Engineer: The target is a nuclear transport factor 2 family protein.

Target sequence: MEQSIKSSSEPAMKYFDHWSKKEYQASAKYLAENLSFKGPIDTFNNSKDYLQAISRLAPIVVEVRKKKTFVDENDACFVYDLVTSTSAGTVPCAEWIHSEQGKVKSIQVFFDARPFAAMFAHK

Starting binder: SEEEEEEFMRRLFERAERYARRAKREGRDNFFVRLALEAADPSSPGSEPAASFFYAIPAGNLRAEGKEPEKLSDEELDRFLEDFFQ

The predicted pose of the binder on its target:
């Protein structure tokens, strides 16, 4: 098993599967400690801060509705809907996950942030 | 009840601003901190949307712990928020 996991997108697939089921502790095993996370709203530079944030969001997440997954060597891109119980509703997302040495090293999430912009707007 | 929920929201936001400002001074300027501070700024057009969105997160976390948010003592709410903004 060592050869596949260390040089492939399998860590990304495992991480995402656990994350989508709100199994955050189980997902943590696949994240590098120095994870780089970038989204339209927040950036994290370690897995501890990232995991804390996503676990705190769990109560407003109704469902991660998977749509399509693309995999190429050490990279995976997940297209999904984040279904929330908030006024933001359902948020279409694309998430690019890059793995190195058997761990998820970076995550970049893309979504339309305009529904959230009103929460931080100055007028 | 509607009245109990409104009172919890008032208690929550009043305290959350204090802890969020402390967290920000300590170098933690994340989504939750920014959301709490926006909710606390009545001059911001984003104050009401931020308050609505922010409310659901602490309440949901408390319920996941088996607690009834509206029935927390002020001391219990302070302990929760201090940990929440660490």
């Amino acid at each position: 098993m060592e050869q596949s996991i260390k040089s492939s997108s399998e860590p990304a697939m495992k991480y995402f599967d656990h994350w989508s089921k709100k199994e955050y502790q189980a997902s943590a095993k696949y994240l590098a400690e120095n994870l780089s996370f970038k989204g339209p709203i927040d950036t994290f530079n370690n897995s501890k801060d990232y995991l804390q944030a996503i676990s705190r969001l769990a109560p407003i997440v109704v469902e991660v509705r998977k749509k399509k997954t693309f995999v190429d060597e050490n990279d995976a891109c997940f297209v999904y809907d984040l279904v929330t119980s908030t006024s933001a509703g359902t948020v279409p997302c694309a998430e690019w996950i890059h793995s190195e040495q058997g761990k998820v090293k970076s995550i970049q999430v893309f979504f339309d942030a305009r529904p959230f912009a009103a929460m931080f707007a100055h007028k | 009840s509607e009245e109990e929920e409104e009172e919890f929201m008032r208690r929550l936001f009043e305290r959350a601003e204090r802890y969020a400002r402390r967290a920000k001074r300590e170098g933690r300027d994340n989504f939750f901190v920014r959301l709490a501070l926006e909710a606390a700024d009545p001059s911001s057009p984003g104050s009401e949307p931020a308050a609505s969105f922010f409310y659901a997160i602490p309440a949901g976390n408390l319920r996941a712990e088996g607690k009834e948010p509206e029935k927390l003592s002020d001391e219990e709410l302070d302990r929760f928020l201090e940990d929440f903004f660490q």

The structures and binding outcomes here are all predictions, with no measurements behind them.

Describe the binding consequence of the binder's Phe84→Leu change.

Analyst: Decline, as predicted. Phe84, in the binder's fourth helix, rests against target Arg56 and makes a backbone hydrogen bond to it. With leucine, the binder cannot be placed reliably on the target. A flat ring may suit the arginine better than a branched side chain does. The starting design stays.

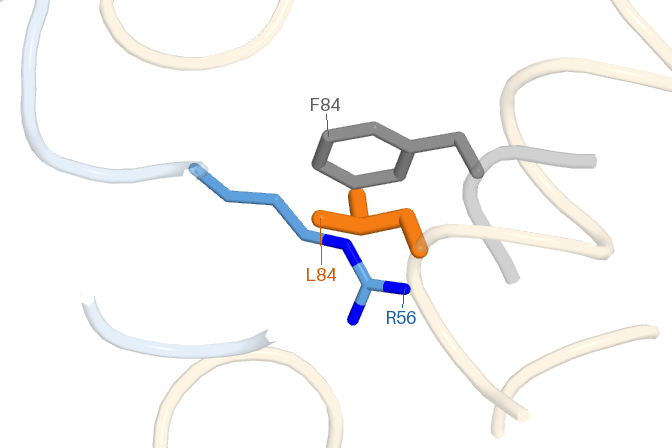
Phe84→Leu beside target Arg56, with the old side chain in gray, the new one in orange and the target in blue. The close-ups each come from a single predicted structure, whose polar contacts are dashed; some don't hold up in repeat predictions, and the text doesn't count them.

Engineer: So if I introduce Leu35→Lys/Phe85→Leu, does binding go down?

Analyst: Yes, predicted binding drops, so neither is kept. Leu35, in the second helix, lies against target Met119 and Phe120, while Phe85 only grazes target Arg56. The variant has no dependable binding position. A charge against two hydrophobic residues is a plausible cause, though the changes are not separated.

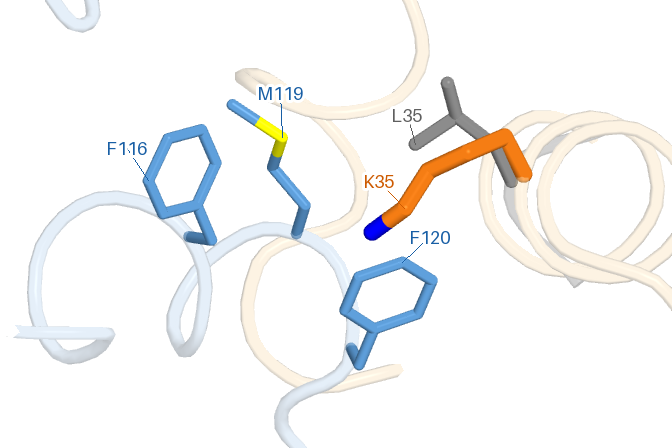
Leu35→Lys, overlaid on the earlier design's pose, with target Phe116, Met119 and Phe120.

Engineer: What's Pro45→Ile/Phe53→Tyr likely to do to binding?

Analyst: Likely nothing much, so the starting design stands. Loop residue 45 loses its contacts with target Ala121, His122 and Lys123. In the third helix, Tyr53 keeps target Thr86 and Met119, trades Ile60 for Ala88 and Phe116, and hydrogen-bonds to the Ala88 backbone. Gains and losses may cancel.

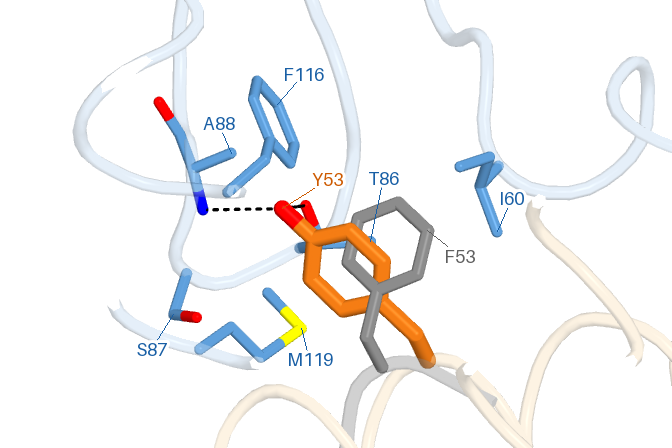
Phe53→Tyr among target Ile60, Thr86, Ala88, Phe116 and Met119.

Engineer: Sum up the effect of Phe32→Tyr/Glu38→Ala.

Analyst: Improvement, by prediction, making this the best design so far. Tyr32 still lies on target Ala53 and Arg56, loses Leu57, and hydrogen-bonds to the target's Ala53 backbone. Glu38 sits against target Met119 and Phe120, which alanine only brushes. Removing a charge from that hydrophobic patch may help, but this trial cannot divide the credit.

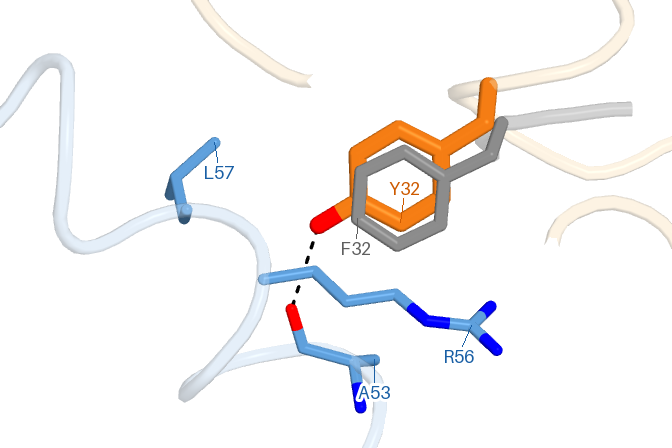
Phe32→Tyr with target Ala53, Arg56 and Leu57.

Engineer: If I add Phe84→Tyr to that, does binding go down?

Analyst: Yes, it is predicted to drop, and Phe84 stays. Tyrosine loses the backbone hydrogen bond to target Arg56 and hardly meets that residue, while binder Phe31 loses target Phe116. The extra hydroxyl may keep the ring from settling in the same place.

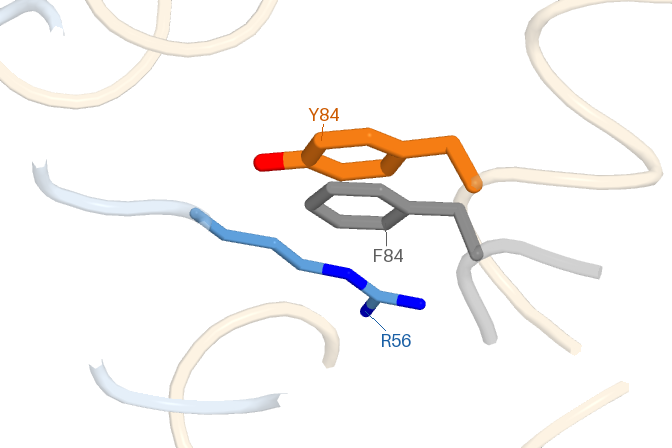
Phe84→Tyr next to target Arg56.

Engineer: What's Phe53→Trp/Phe84→His likely to do?

Analyst: Likely diminish binding, so both are dropped. Trp53 keeps target Thr86, Phe116 and Met119, adds Ile60 and Ala88, and hydrogen-bonds to Ser87. His84 preserves the contacts with target Arg56. However, binder Tyr32 loses its hydrogen bond to target Ala53, and binder Arg34 its salt bridge with target Asp42. The local gains may come at the expense of the fit elsewhere.

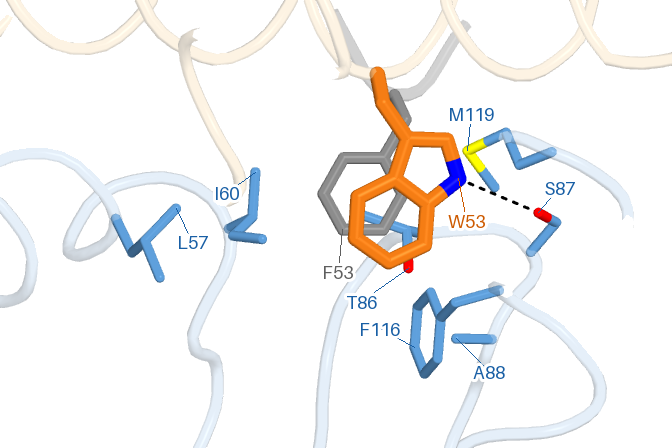
Phe53→Trp among target Ile60, Thr86, Ser87, Ala88, Phe116 and Met119.

Engineer: Give me a verdict on Ser44→Leu/Ala56→Lys.

Analyst: Improvement, in predicted binding, and both carry forward. In the binder's loop, Ser44's hydrogen bond to the backbone of target Ala121 gives way to leucine packing against His122. Binder Ala56 only skims target Pro59 and Ile60, whereas the longer lysine hydrogen-bonds to the backbone of target Ser85. Either new contact could account for the gain.

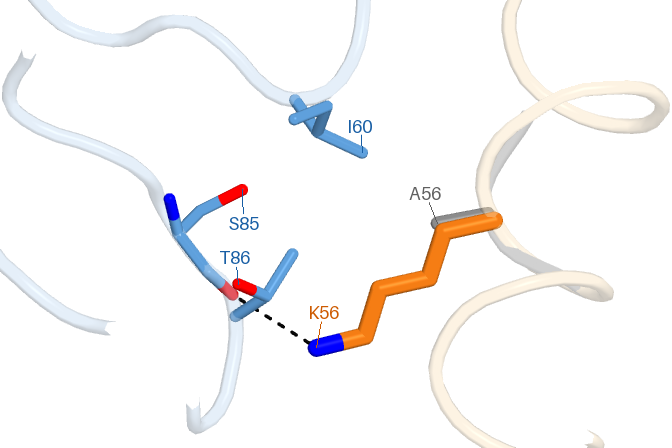
Ala56→Lys with target Ile60, Ser85 and Thr86.

Engineer: So if I introduce Arg34→Asp/Gln86→Met, does binding go down?

Analyst: Yes, predicted binding falls sharply, and the pair is discarded. Arg34 forms a salt bridge with target Asp42 and leans on Phe120, while the binder's terminal Gln86 has no stable contact. No reliable complex emerges for the variant. Aspartate may be repelled by Asp42 and too short to cover Phe120, although its effect is not isolated.

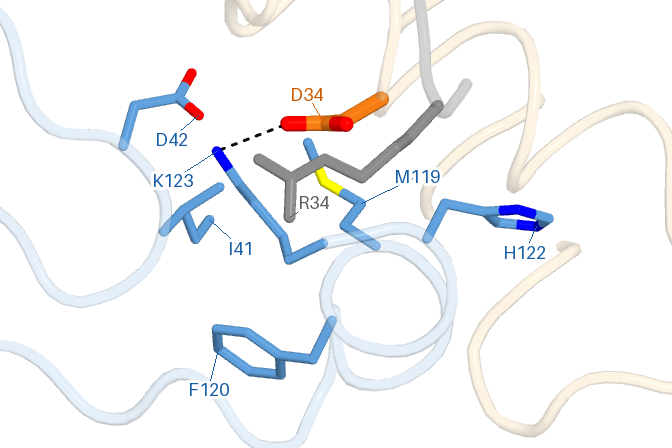
Arg34→Asp with target Ile41, Asp42 and Phe120.

Engineer: What's Tyr32→Gly/Phe53→Leu likely to do to binding?

Analyst: Likely diminish it greatly, so neither stays. Tyr32 covers target Ala53, Arg56 and Leu57, with hydrogen bonds to that helix's backbone, and binder Phe53 meets target Thr86, Phe116 and Met119. With both rings gone, the binder's placement becomes uncertain. Glycine removes the side chain entirely and may also loosen the second helix.

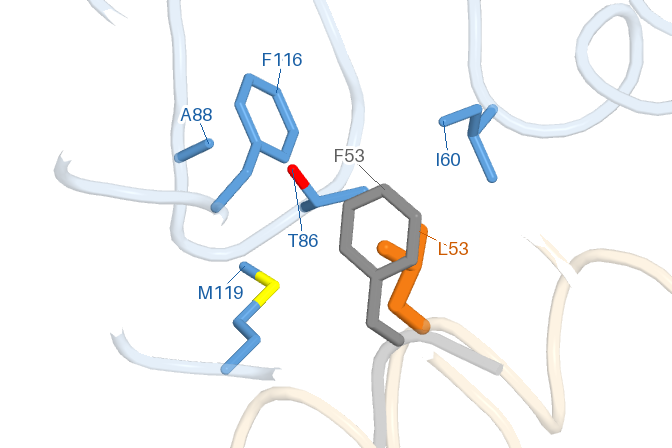
Phe53→Leu among target Ile60, Thr86, Phe116 and Met119.

Engineer: Describe Tyr32→Phe, on its own.

Analyst: Improvement, as computed, so this reversal gives the best design so far. Phenylalanine gives up the hydrogen bonds but still covers target Ala53, Arg56 and Leu57. Binder Phe31 gains target Leu57, while binder Pro45 loses target Lys123. The site seems to value hydrophobic packing over the hydroxyl, which hints that the earlier gain owes more to Glu38→Ala.

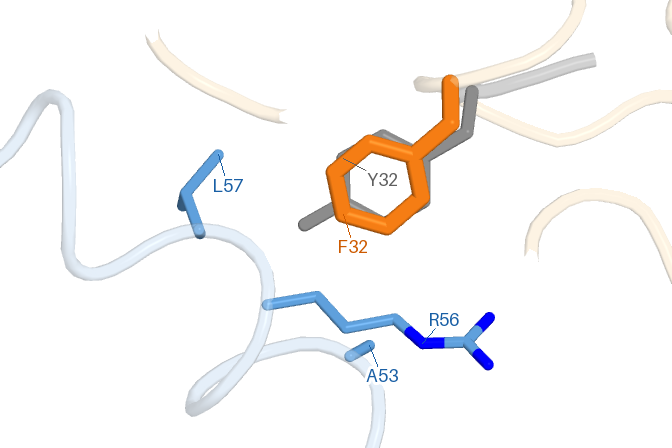
Tyr32→Phe with target Ala53, Arg56 and Leu57.

Engineer: If I introduce Lys67→Arg/Lys71→Glu, does binding go down?

Analyst: Yes, it is predicted to drop steeply, and both lysines stay. Neither loop position holds a lasting target contact, before or after. Elsewhere, binder Asp83 loses a salt bridge with target Arg56 and binder Ile57 loses target Ile60, while binder Phe53 gains target Ile60 and Phe116. The contacts do not explain how this loop has such an effect.

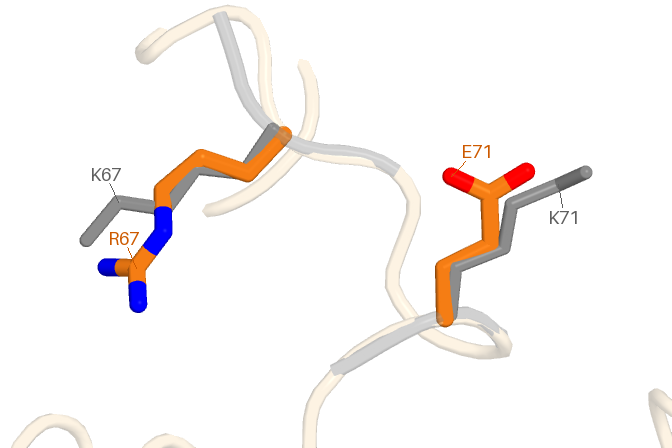
Lys67→Arg/Lys71→Glu, with no target residue near enough to draw.

Engineer: What's Ala64→Met/Lys71→Glu likely to do?

Analyst: Likely diminish binding, so the pair is set aside. Ala64, in the third helix, makes no regular contact, whereas methionine reaches target Ala58 and Pro59. Position 71 remains unengaged. Binder Phe53 gains target Phe116, but binder Phe31 loses target Leu57.

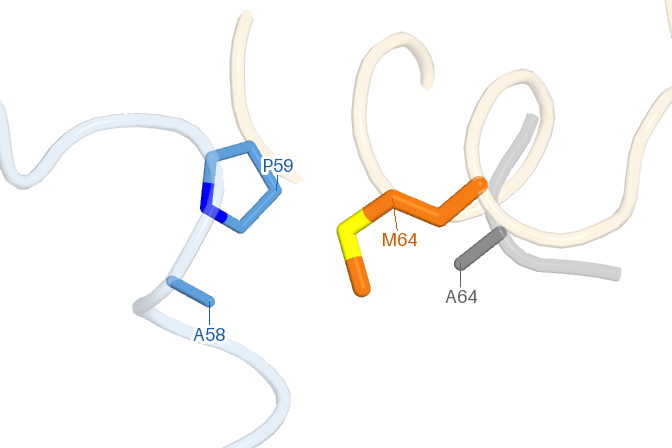
Ala64→Met beside target Ala58 and Pro59.

Engineer: And Ala64→Met alone?

Analyst: Decline, and a large one in the prediction, so Ala64 stays. Methionine again reaches target Ala58 and Pro59, but binder Pro49 loses target Met119 and binder Ile57 loses target Ile60. Its bulk may disturb how the binder sits. Since the version with Glu71 fares less badly, that glutamate does not appear harmful in every setting.

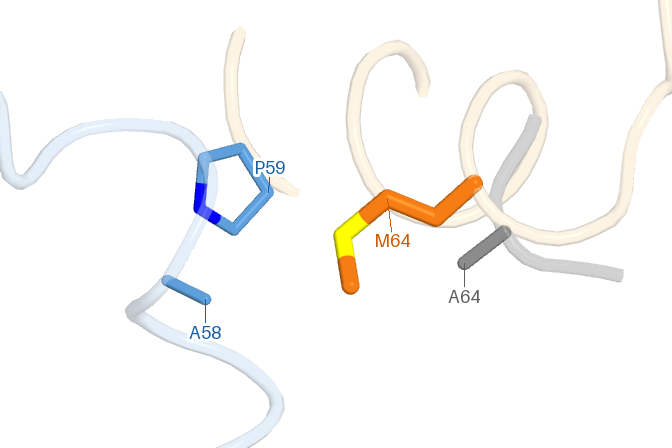
Ala64→Met as a single change, with target Ala58 and Pro59.

Engineer: So if I introduce Asn30→Thr/Asp83→Glu, does binding go down?

Analyst: Yes, modelled binding drops a long way, and neither is kept. Loop position 30 loses its faint contact with target Asp42. Asp83 forms a salt bridge with target Arg56, which glutamate only grazes, and binder Pro49 loses target Met119. Glutamate has the same charge but one more carbon, so geometry may matter here, though Thr30 could contribute too.

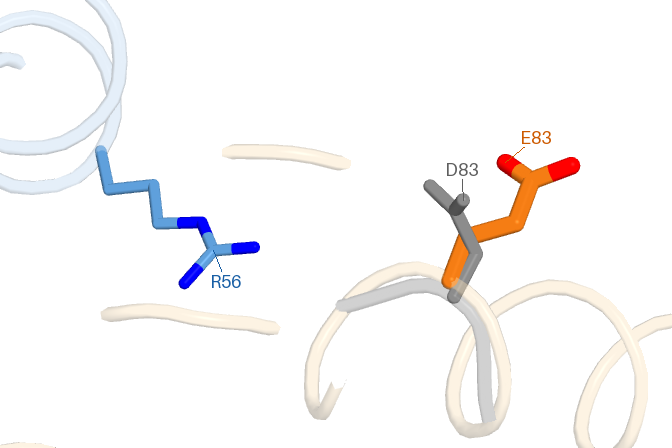
Asp83→Glu next to target Arg56.

Engineer: What's Phe53→Ala/Tyr55→Glu likely to do to binding?

Analyst: Likely enhance it, and this becomes the best design so far. The binder's new Ala53 keeps target Thr86 but loses Met119, which binder Pro49 also leaves. Position 55 has no consistent contact either way. These losses do not explain a gain. A smaller side chain might let the third helix settle more easily, or Glu55 might act indirectly.

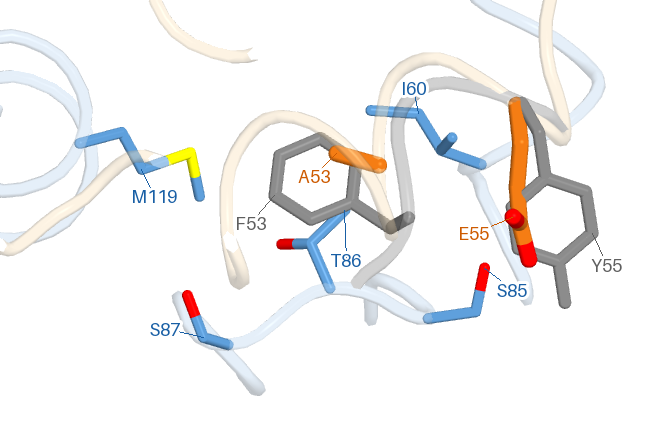
Phe53→Ala/Tyr55→Glu with target Ile60, Ser85, Thr86, Ser87 and Met119.

Engineer: Describe the consequence of Ala38→Phe/Gly46→Trp.

Analyst: Decline, predicted to be severe, so both are rejected. Ala38 rests on target Phe120, whereas phenylalanine meets Ala118 and Met119. Binder Gly46 brushes those two, but Trp46 finds no stable partner. The binder shifts: its Phe31 and Leu35 trade target Phe120 for Met119, and its Ala53 leaves target Thr86. The added bulk probably pushes the second helix off Phe120.

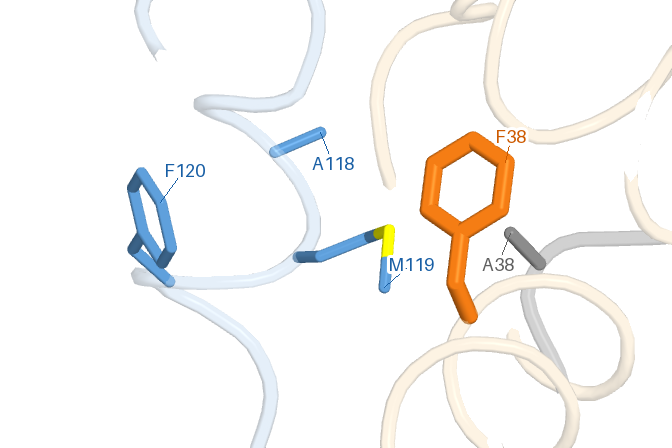
Ala38→Phe with target Ala118, Met119 and Phe120.

Engineer: If I introduce Pro58→Ile/Lys67→Arg, does binding go down?

Analyst: No, it is predicted to go up, and both carry forward. Neither position steadily touches the target, before or after. Binder Pro49 gains target Ser87, binder Lys56 loses target Ile60, and binder Asp83 loses a backbone hydrogen bond to target Arg56. That offers no clear explanation. Proline disrupts helical hydrogen bonding, so replacing it may steady the third helix, but Arg67 could also play a part.

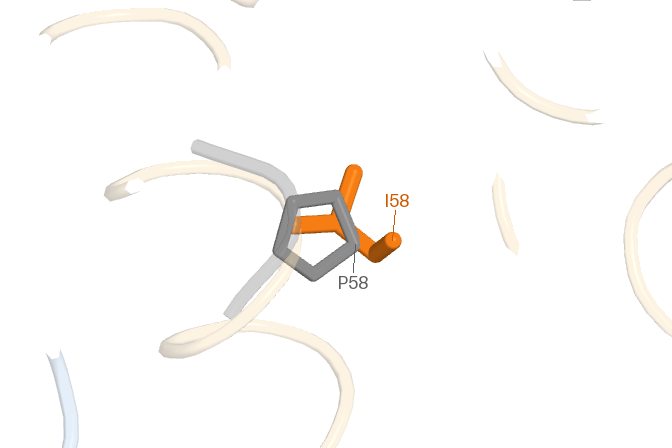
Pro58→Ile, with no target residue near enough to draw.

Engineer: What's Phe31→His/Gly46→Trp likely to do?

Analyst: Likely diminish binding greatly, so neither is adopted. Phe31 nestles among target Ile41, Leu57, Phe116 and Phe120, with a backbone hydrogen bond to Asp42. Histidine hydrogen-bonds to Asp42 but loses Ile41 and Phe116. Trp46 now lies on target Ala118 and Met119 and bonds to the Ala118 backbone, while binder Ala38, Leu44 and Pro45 lose contacts. A polar ring may suit the hydrophobic cluster poorly, though Trp46 has now appeared in two large declines.

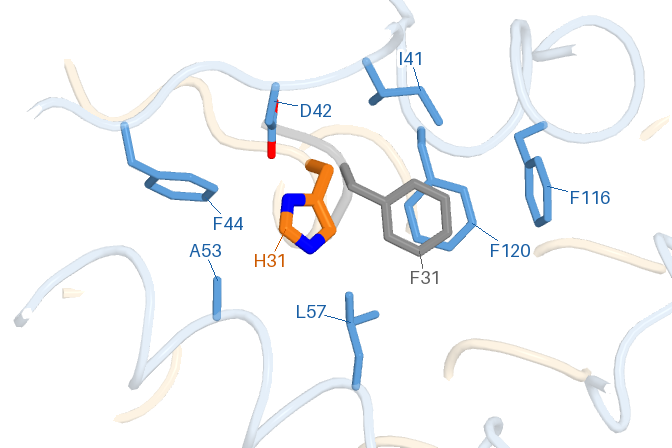
Phe31→His among target Ile41, Asp42, Leu57, Phe116 and Phe120.

Engineer: A verdict on Ala38→Gly/Phe84→Met: what is the effect?

Analyst: None, or little that is predicted, so the best design so far stands. Gly38 only skims target Phe120, where alanine rests against it. Met84 preserves both the packing and the backbone hydrogen bond with target Arg56. Binder Phe32 loses its contacts, perhaps offset by binder Phe31 reaching target Ile60, and binder Leu35 and Leu44 reaching target Met119.

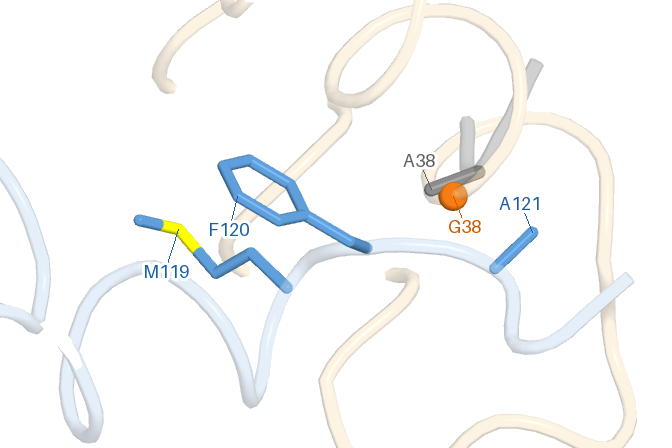
Ala38→Gly with target Met119, Phe120 and Ala121.

Engineer: Which design is best overall?

Analyst: The one carrying Glu38→Ala/Ser44→Leu/Phe53→Ala/Tyr55→Glu/Ala56→Lys/Pro58→Ile/Lys67→Arg. It is predicted to bind far better than the start, with a confidently modelled interface.

Final sequence: SEEEEEEFMRRLFERAERYARRAKREGRDNFFVRLALAAADPSLPGSEPAASAFEKIIAGNLRAEGREPEKLSDEELDRFLEDFFQ

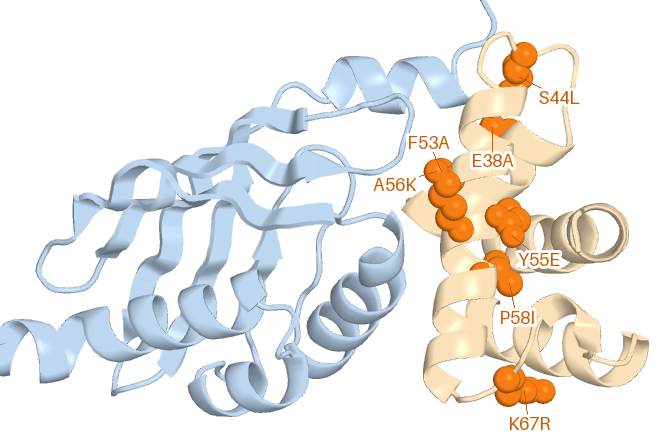
The whole final complex, with the target in pale blue, the binder in pale orange and side chains that differ from the start as orange spheres.

Engineer: What does this target want from a binder?

Analyst: The predictions favor a hydrophobic face on the binder's second helix. Phe31 sits among target Ile41, Leu57, Phe116 and Phe120, and Phe32 covers target Ala53, Arg56 and Leu57, doing better than tyrosine. Binder Arg34, Leu35 and a small Ala38 gather around target Phe120.

Target Arg56 is the other anchor, held by binder Asn61 and Phe84. At position 84, phenylalanine beats leucine and tyrosine, while methionine appears tolerable in one pairing. Around these anchors, binder Leu44 and Pro45 meet the target's tail, a small binder Ala53 meets target Thr86, binder Lys56 reaches the target's Ser85 backbone, and binder Ile57 covers target Ile60. The favored design also has Glu55, Ile58 and Arg67 outside the interface, each introduced as half of a pair.

The predictions argue against methionine at binder position 64. With less certainty, because the changes come paired, they also disfavor histidine at 31, glycine at 32, aspartate at 34, lysine at 35, large rings at 38 and 46, and glutamate at 83. They tend to favor preserving the existing fit over adding bulk to reach new contacts.